Side-chain replacements in an antibody against a dinitrogenase iron-molybdenum cofactor biosynthesis protein

The target is a dinitrogenase iron-molybdenum cofactor biosynthesis protein from Bacteroidota, possibly just one domain of it.

Target sequence: MIAITSTGNTLLAGIDKYFARCSYFLLFNETDGSHIFIENNCRTAKENAGLLAVDMLLKKGVRKVISGEFGMKVKSVLDEKKIQMILISDINKTINDIITLLKGK

Starting antibody Fv, with each chain numbered sequentially: VH: EVQLQESGPSLVKPSQTLSLTCSVTGDSVKDDGWSWIRKFPGNKLEYMGYIDFEGDTDYHPSLKSRISITRDTSKNQYYLQLNSVTTEDTATYYCAREELDYWGQGTSVTVSS VL: DIVLTQSPATLSVTPGDSVSLSCRASQSVRNNLHWYQQKSHESPRLLIKYASTLQSGIPSRFSGSGSGTDFTLSINSVETEDFGMYFCQQYRNLRLTFGGGTKLEIK

This is the structural model for those sequences.
Amino acid sequence: MIAITSTGNTLLAGIDKYFARCSYFLLFNETDGSHIFIENNCRTAKENAGLLAVDMLLKKGVRKVISGEFGMKVKSVLDEKKIQMILISDINKTINDIITLLKGK
Amino acid sequence: EVQLQESGPSLVKPSQTLSLTCSVTGDSVKDDGWSWIRKFPGNKLEYMGYIDFEGDTDYHPSLKSRISITRDTSKNQYYLQLNSVTTEDTATYYCAREELDYWGQGTSVTVSS
Amino acid sequence: DIVLTQSPATLSVTPGDSVSLSCRASQSVRNNLHWYQQKSHESPRLLIKYASTLQSGIPSRFSGSGSGTDFTLSINSVETEDFGMYFCQQYRNLRLTFGGGTKLEIK
């Protein structure tokens, strides 16, 4: 399962720069190519939003995360849990562009 | 080129609040994470904490009750506030980018009556 | 906390000598171990990141090795500008710590 940070809940949305406070996650199933958007309820946490987001994604079986950026605390936790981090900083890429690349690999 | 510069008082009385400013050029405070580190007499370094690009903070456990790190992205600055200082807080204070790859020059702070 | 123990505390050498500085972690930090130099009246300068990656702009006489708990910073043919303090630093399990330092001084 791959999580992708998203600025919206459609495939035309862009990758979100924020990990912990992104608007949505797209959960992409590598096995069957299916996907689902989930609203990021960690976004408004007063503190530790990143740790809450990592815990939530781990419970959903996520082993790879794609985001525009990651903070140092989040990087440390993802590495400890052996979750792969992938940076995509191109603001012009849509979620659909990223899914297309994942499917073609 | 990323540059950081600390500013603030060099002398603070015990029980007062130490307030320091880090001014950043060559990078946007909004886009990165930023740290405070201090060096005590005797060359011991202590990582005090940081604020990440999302605005989340993390603090050294021994300081957690009295430290605050904040930022003003419109001024391209971030700040240290350390409450209830004692002479044991006498140190050189550094600001640094989160990866600790760029450091300010450091500012010497003495806590004394 | 993960304690980083640096040895020796002081190392006295003549320019041209090759030296090794040790950093030992109280538990595994994998490769999340970094090396800094601090000369008198200067800020710390990053030398080596992730145990062995040389930071841009750092002379190739500096190198790092090790993983897990035992790490080494090596300086081939010490130059006069290399004298000063050397610190190791780790960031694992949300606990960023520095070692106590090694002073490299002229013999």

All structures and binding effects here are predictions from computer-modeled interfaces, not measurements.

The first step is H:Y50->H in CDR-H2 (H: and L: mark the binder's heavy and light chains, and unprefixed residues are the target's). The tyrosine rests against the helical residues M72 and K73 and hydrogen bonds to the K73 backbone. Introducing histidine is predicted to raise binding, so this variant becomes the reference, the best design so far and the base for further edits. The histidine keeps only the M72 contact. Losing interactions doesn't explain a gain, though the smaller ring may fit more comfortably beside the helix.

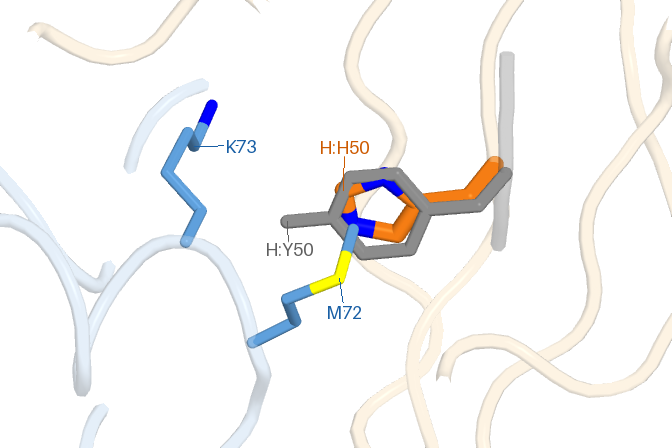
H:Y50->H beside M72 and K73, with the old side chain in gray, the new one in orange and target residues in blue. Only one of the repeated predictions is pictured each time, with dashes for its possible hydrogen bonds; a bond that most other predictions lack is treated as absent in the text.

Next is H:D56->K, also in CDR-H2, where the aspartate forms a salt bridge with R21 in a target loop. When you put lysine here, predicted affinity falls sharply, and the reference stays. The model finds no reliable way to dock the variant, so there are no new contacts to read. The likely problem is that an attractive charge pair has become two positive groups facing each other.

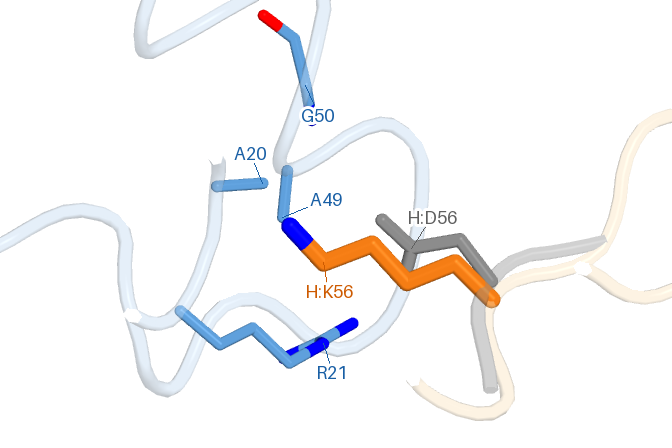
H:D56->K overlaid on the reference pose, near A20, R21, A49 and G50.

H:E54->R changes a CDR-H2 glutamate that lies along Y18, F19 and A20 and hydrogen bonds to the backbone of F19, A20 and R21. Put simply, the prediction is that this binder sticks far less tightly, and the replacement is dropped. No dependable complex emerges. A carboxylate is well suited to accepting hydrogen bonds from a run of backbone NH groups. Arginine is a donor and cannot take over that job, and it also brings positive charge close to R21.

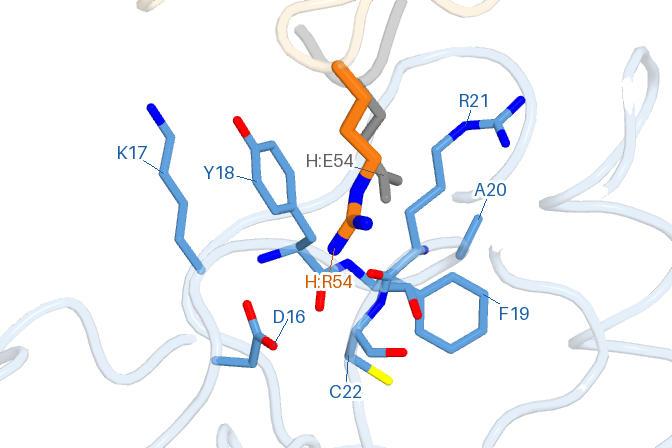
H:E54->R overlaid on the reference pose, beside the target stretch from D16 to C22.

Next door, H:F53->Y adds a hydroxyl to a ring nestled among K17, Y18, E69, F70 and G71, which belong to two target loops. In this variant the modeled interaction is strengthened, and it becomes the new reference. Tyrosine keeps all those contacts and adds hydrogen bonds to the backbone of K17, F19 and E69. Elsewhere, L:R30 gains a hydrogen bond to the D79 backbone. The site seems to offer both a surface for an aromatic ring and backbone polar groups that phenylalanine leaves unused.

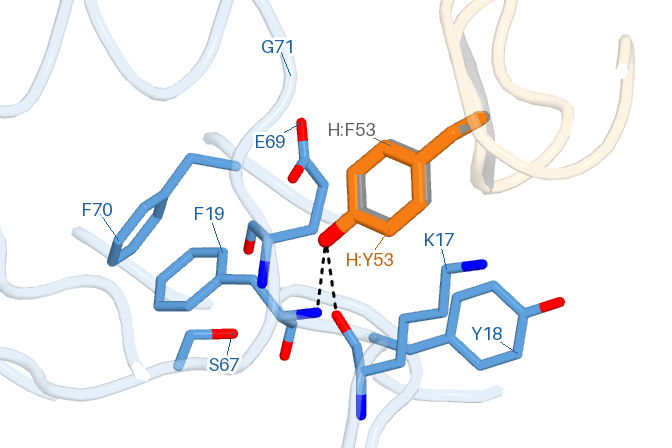
H:F53->Y among K17, Y18, F19, S67, E69, F70 and G71.

In CDR-L1, L:R30->K replaces an arginine that has that backbone hydrogen bond to D79 plus salt bridges with D79 and E80. With lysine, the binder is expected to bind about as tightly, so the reference keeps its arginine. Lysine retains only the D79 salt bridge. That suggests a positive charge near this acidic part of the helix is enough, and arginine's additional interactions contribute little.

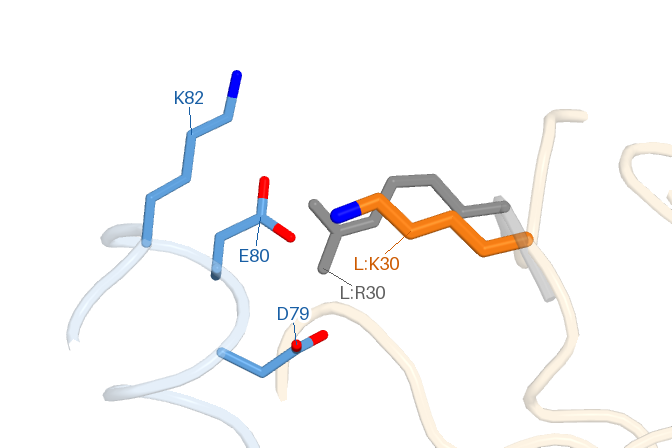
L:R30->K near D79, E80 and K82.

H:E99->I moves to CDR-H3, where the glutamate is paired with K75. When isoleucine is modeled, the complex is destabilized, and the replacement is not kept. The new side chain only grazes M72, and L:R30 loses its hydrogen bond to the D79 backbone. The design has apparently given up a useful salt bridge and received very little hydrophobic contact in exchange.

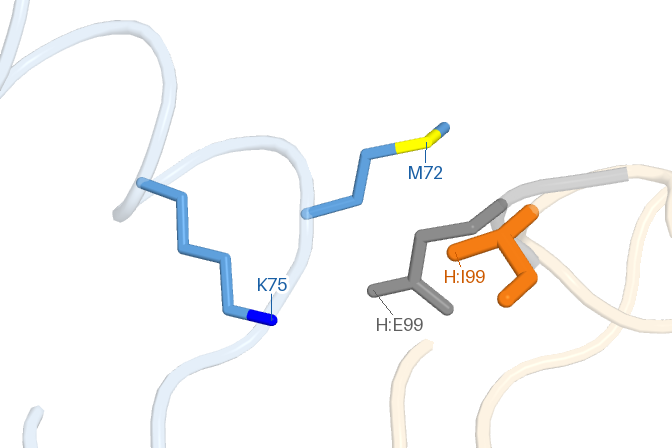
H:E99->I with M72 and K75.

The CDR-L3 replacement L:Y91->M takes out a ring that lies across M72, K73 and S76. Introducing methionine is predicted to lower binding, so tyrosine stays. Methionine reaches only M72, and the salt bridges from H:E99 to K75 and from L:R92 to E80 disappear. New backbone hydrogen bonds, from H:E54 to R21 and from H:D56 to N48 and A49, don't make up for that. A broad, rigid ring probably holds this face of the helix in place better than a thin, flexible chain.

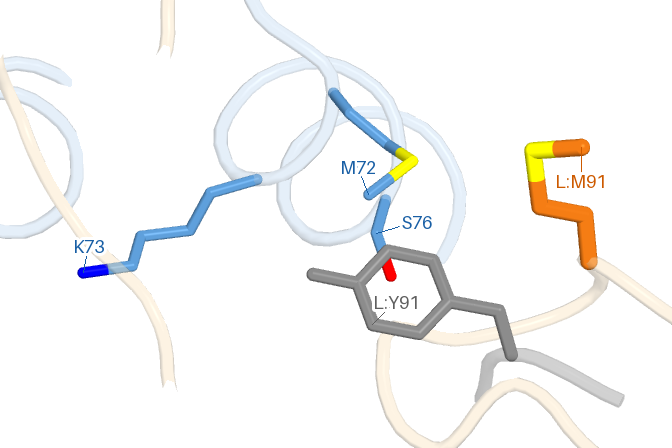
L:Y91->M against M72, K73 and S76.

H:E54->G removes the side chain that runs along Y18 to A20 and bonds to the backbone from F19 to R21. When you put glycine in, predicted affinity drops steeply, and the reference is unchanged. As with arginine, the model cannot settle on a binding arrangement. Glycine adds neither bulk nor positive charge, so the simplest reading of both results is that the glutamate's own grip on the loop is needed.

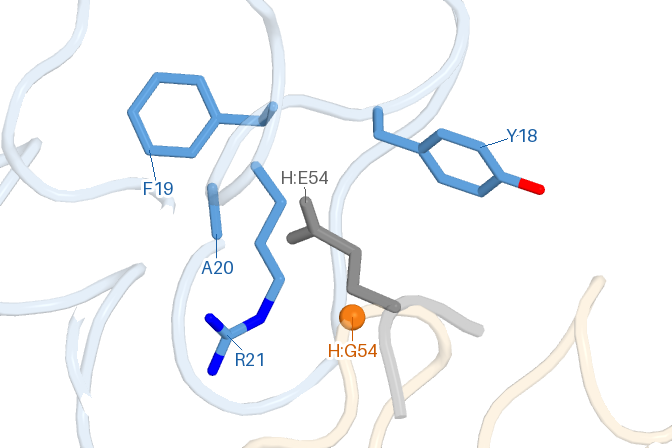
H:E54->G beside Y18, F19, A20 and R21.

H:D58->E lengthens a CDR-H2 aspartate that sits against K73 and forms a salt bridge with it. In short, the longer acid is predicted to make the binder stick less tightly, and it is set aside. Both interactions with K73 survive, but the surroundings change. H:E54 gains a backbone hydrogen bond to R21, H:D56 bonds to the backbone of A49 and G50, and H:E99 loses its salt bridge with K75. The extra methylene may nudge the antibody into a poorer overall fit, even though the local pairing looks fine.

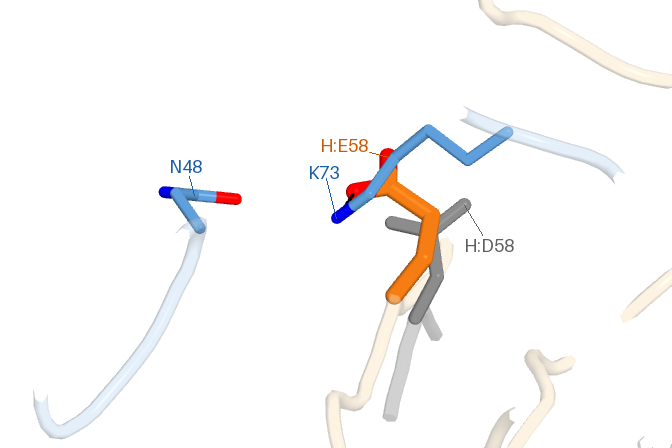
H:D58->E near N48 and K73.

Back in CDR-L3, L:L94->G removes a leucine that contacts L51, K73 and V77. In the glycine variant the computed interaction is stronger, and it takes over as the reference. Glycine itself merely brushes S76, but H:E54 now lies against R21 and H:E99 against M72. One plausible reading is that the leucine holds the partners slightly apart, and removing it lets the heavy chain settle closer. Glycine's backbone freedom could also help.

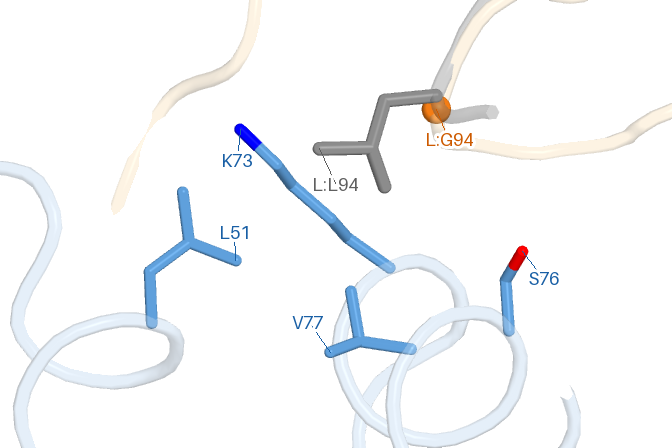
L:L94->G with L51, K73, S76 and V77.

L:R92->G makes the same kind of cut in the same loop, at an arginine that lies against E80 and forms a salt bridge with it. With this replacement, the binder is expected to bind much less tightly, so the arginine remains. The glycine makes only a faint contact with S76. L:Y91 and L:G94 gain backbone hydrogen bonds to S76, while H:E54 loses its side contact with R21 and L:R30 its bond to the D79 backbone. Unlike the leucine, this side chain seems to be an anchor whose charge pairing is hard to replace.

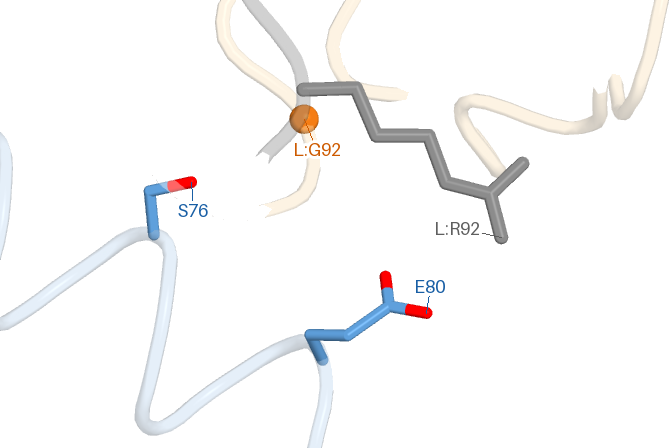
L:R92->G near S76 and E80.

H:E99->W puts a large aromatic in place of the glutamate, which now touches M72 as well as pairing with K75. When tryptophan is modeled, the complex is less stable, and the reference stands. The ring does lie against both M72 and K75, but it cannot form the salt bridge. H:E54 again loses its side contact with R21, and L:R30 its bond to the D79 backbone. Together with isoleucine, this suggests that hydrophobic surface is no substitute for the charge pair here.

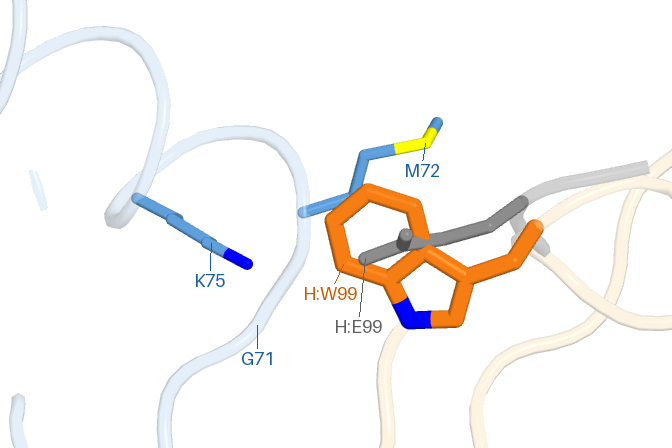
H:E99->W beside G71, M72 and K75.

L:S52->K changes a CDR-L2 serine that has no consistent contact with the target. Introducing lysine is predicted to leave binding essentially intact, and it is not carried forward. The lysine finds no lasting partner either, presumably because the position is too far from the target for its charge to matter.

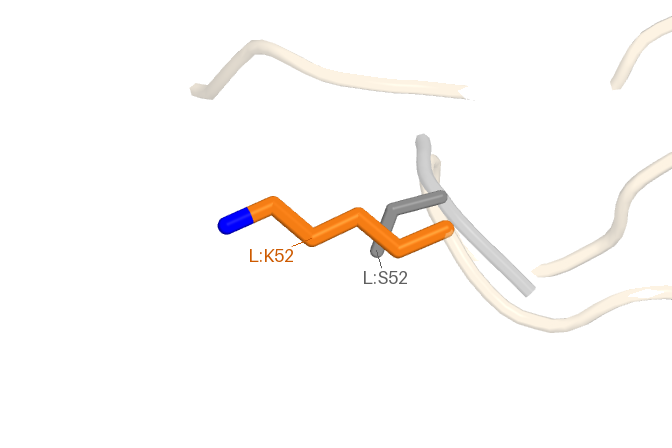
L:S52->K, with no target residue close enough to be drawn.

H:D56->E revisits the aspartate paired with R21, this time keeping the charge. When you put glutamate in, predicted affinity falls, though less than with lysine, and the aspartate is retained. The R21 salt bridge persists, and L:R30 even gains one with E80, so the contacts don't account for the loss. The shorter acid may simply make the same pairing with better geometry or less loss of flexibility.

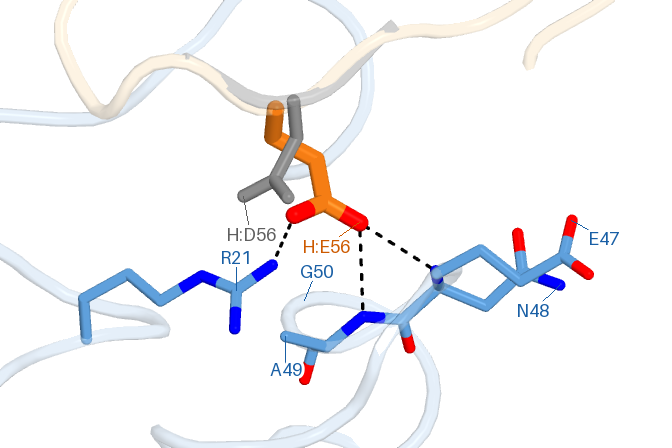
H:D56->E with R21, E47, N48, A49 and G50.

In CDR-H3, H:E98->L replaces a glutamate that rests against M72 and hydrogen bonds to its backbone. Put simply, leucine is predicted to make the binder stick far less tightly, and it is discarded. The model gives no trustworthy placement for this variant. Leucine might look like a natural neighbor for methionine, but it cannot bond to the backbone, and that polar interaction is probably what the site needs.

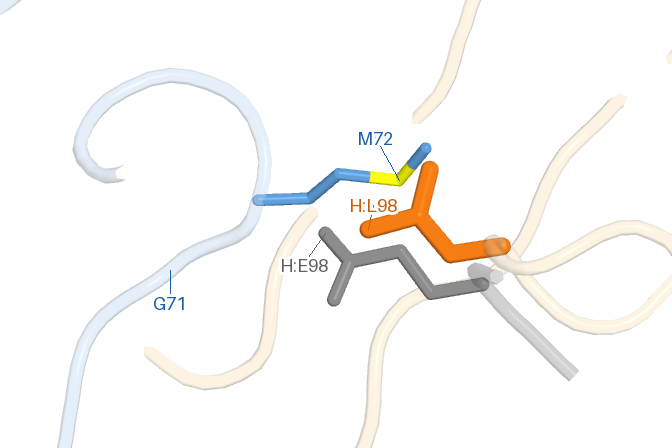
H:E98->L near G71 and M72.

H:Y53->Q replaces the tyrosine that fits between the target loops and bonds to the backbone of K17, F19 and E69. In the glutamine variant the modeled interaction is greatly weakened, so tyrosine stays. Glutamine touches only Y18 and E69 and makes none of those hydrogen bonds. Its neighbor H:E54 also loses its hold on F19. Polarity alone is apparently not enough: the ring probably fills the site, aims the hydroxyl and steadies the adjacent glutamate.

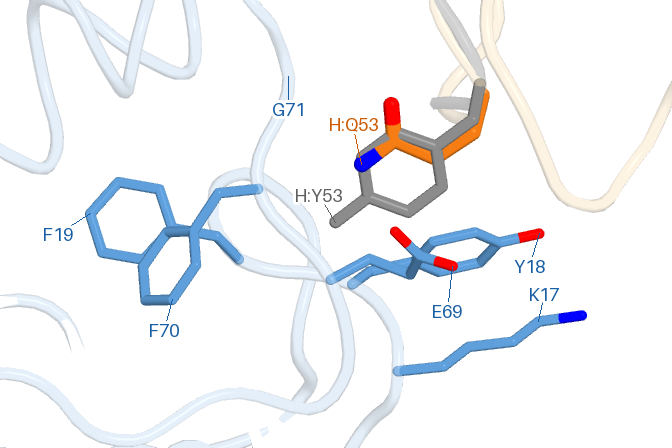
H:Y53->Q among K17, Y18, F19, E69, F70 and G71.

H:E99->D shortens the acid that touches M72 and pairs with K75. With aspartate, the binder is expected to bind less tightly, and the reference keeps glutamate. Aspartate makes no steady contact with the target. H:H50 picks up contact with M72, while H:E54 loses its side contact with R21. Isoleucine and tryptophan lack the charge and aspartate seems to lack the reach, which suggests that pairing with K75 takes both.

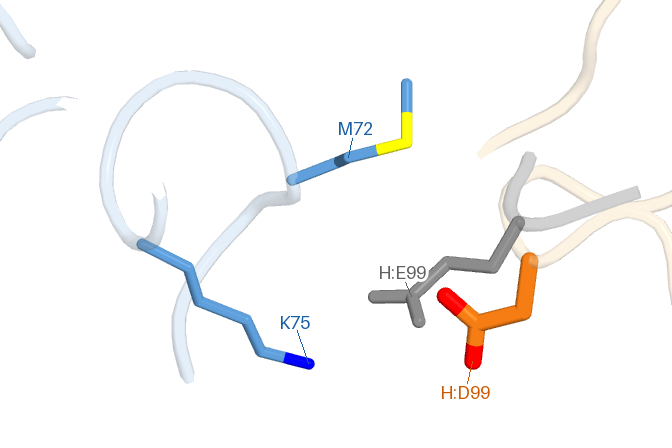
H:E99->D with M72 and K75.

H:E98->V puts a small branched side chain where glutamate touches M72 and bonds to its backbone. When valine is modeled, the complex is strongly destabilized, and the replacement is rejected. Valine still touches M72, but the hydrogen bond is gone. H:E99 loses both M72 and K75, and H:E54 loses its side contact with R21, while H:D56 finds new contacts at N48 and A49. As the leucine result also suggests, the bond to the M72 backbone probably positions CDR-H3 in a way that nonpolar contact cannot.

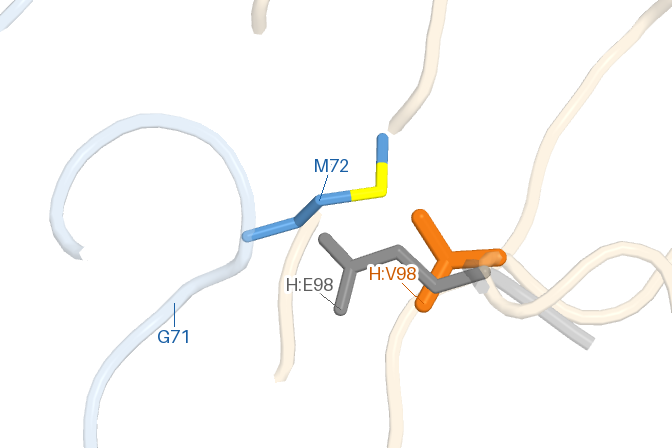
H:E98->V beside G71 and M72.

The best design overall carries H:Y50->H, H:F53->Y and L:L94->G. It is predicted to bind far better than the starting antibody, and its interface is modeled with confidence.

Final sequence: VH: EVQLQESGPSLVKPSQTLSLTCSVTGDSVKDDGWSWIRKFPGNKLEYMGHIDYEGDTDYHPSLKSRISITRDTSKNQYYLQLNSVTTEDTATYYCAREELDYWGQGTSVTVSS VL: DIVLTQSPATLSVTPGDSVSLSCRASQSVRNNLHWYQQKSHESPRLLIKYASTLQSGIPSRFSGSGSGTDFTLSINSVETEDFGMYFCQQYRNGRLTFGGGTKLEIK

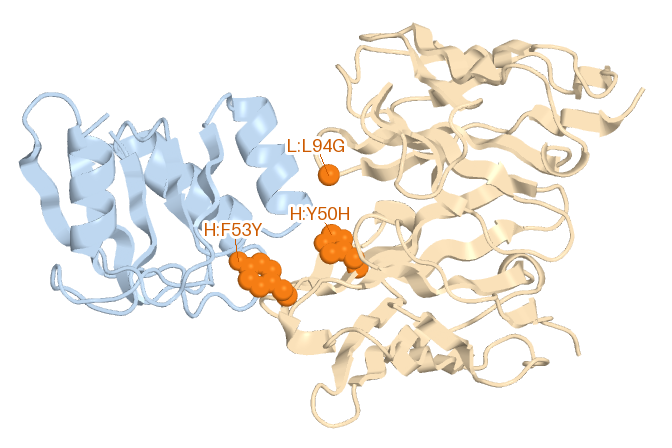
The whole final complex, with the target in pale blue, the binder in pale orange and the side chains that differ from the start as orange spheres.

For this target, the predictions favor a binder that hydrogen bonds to exposed backbone. That means tyrosine at H:53 between the loops around K17 and E69, glutamate at H:54 along F19 to R21, and glutamate at H:98 against M72. Around those anchors they favor opposite charges on side chains of matching length: aspartate at H:56 for R21, aspartate at H:58 for K73, and glutamate at H:99 for K75. The acidic end of the helix calls for arginine at L:92 opposite E80, and either arginine or lysine at L:30 opposite D79.

On the helix face, the models prefer to keep the tyrosine ring at L:91, with less bulk nearby in the form of histidine at H:50 and glycine at L:94. They argue against putting positive charge near R21, trading the CDR-H3 acids for hydrophobic residues, or stripping the side chains from H:54 and L:92 or the ring from H:53. Even aspartate and glutamate should not be treated as interchangeable, since every such swap tried lowers predicted binding.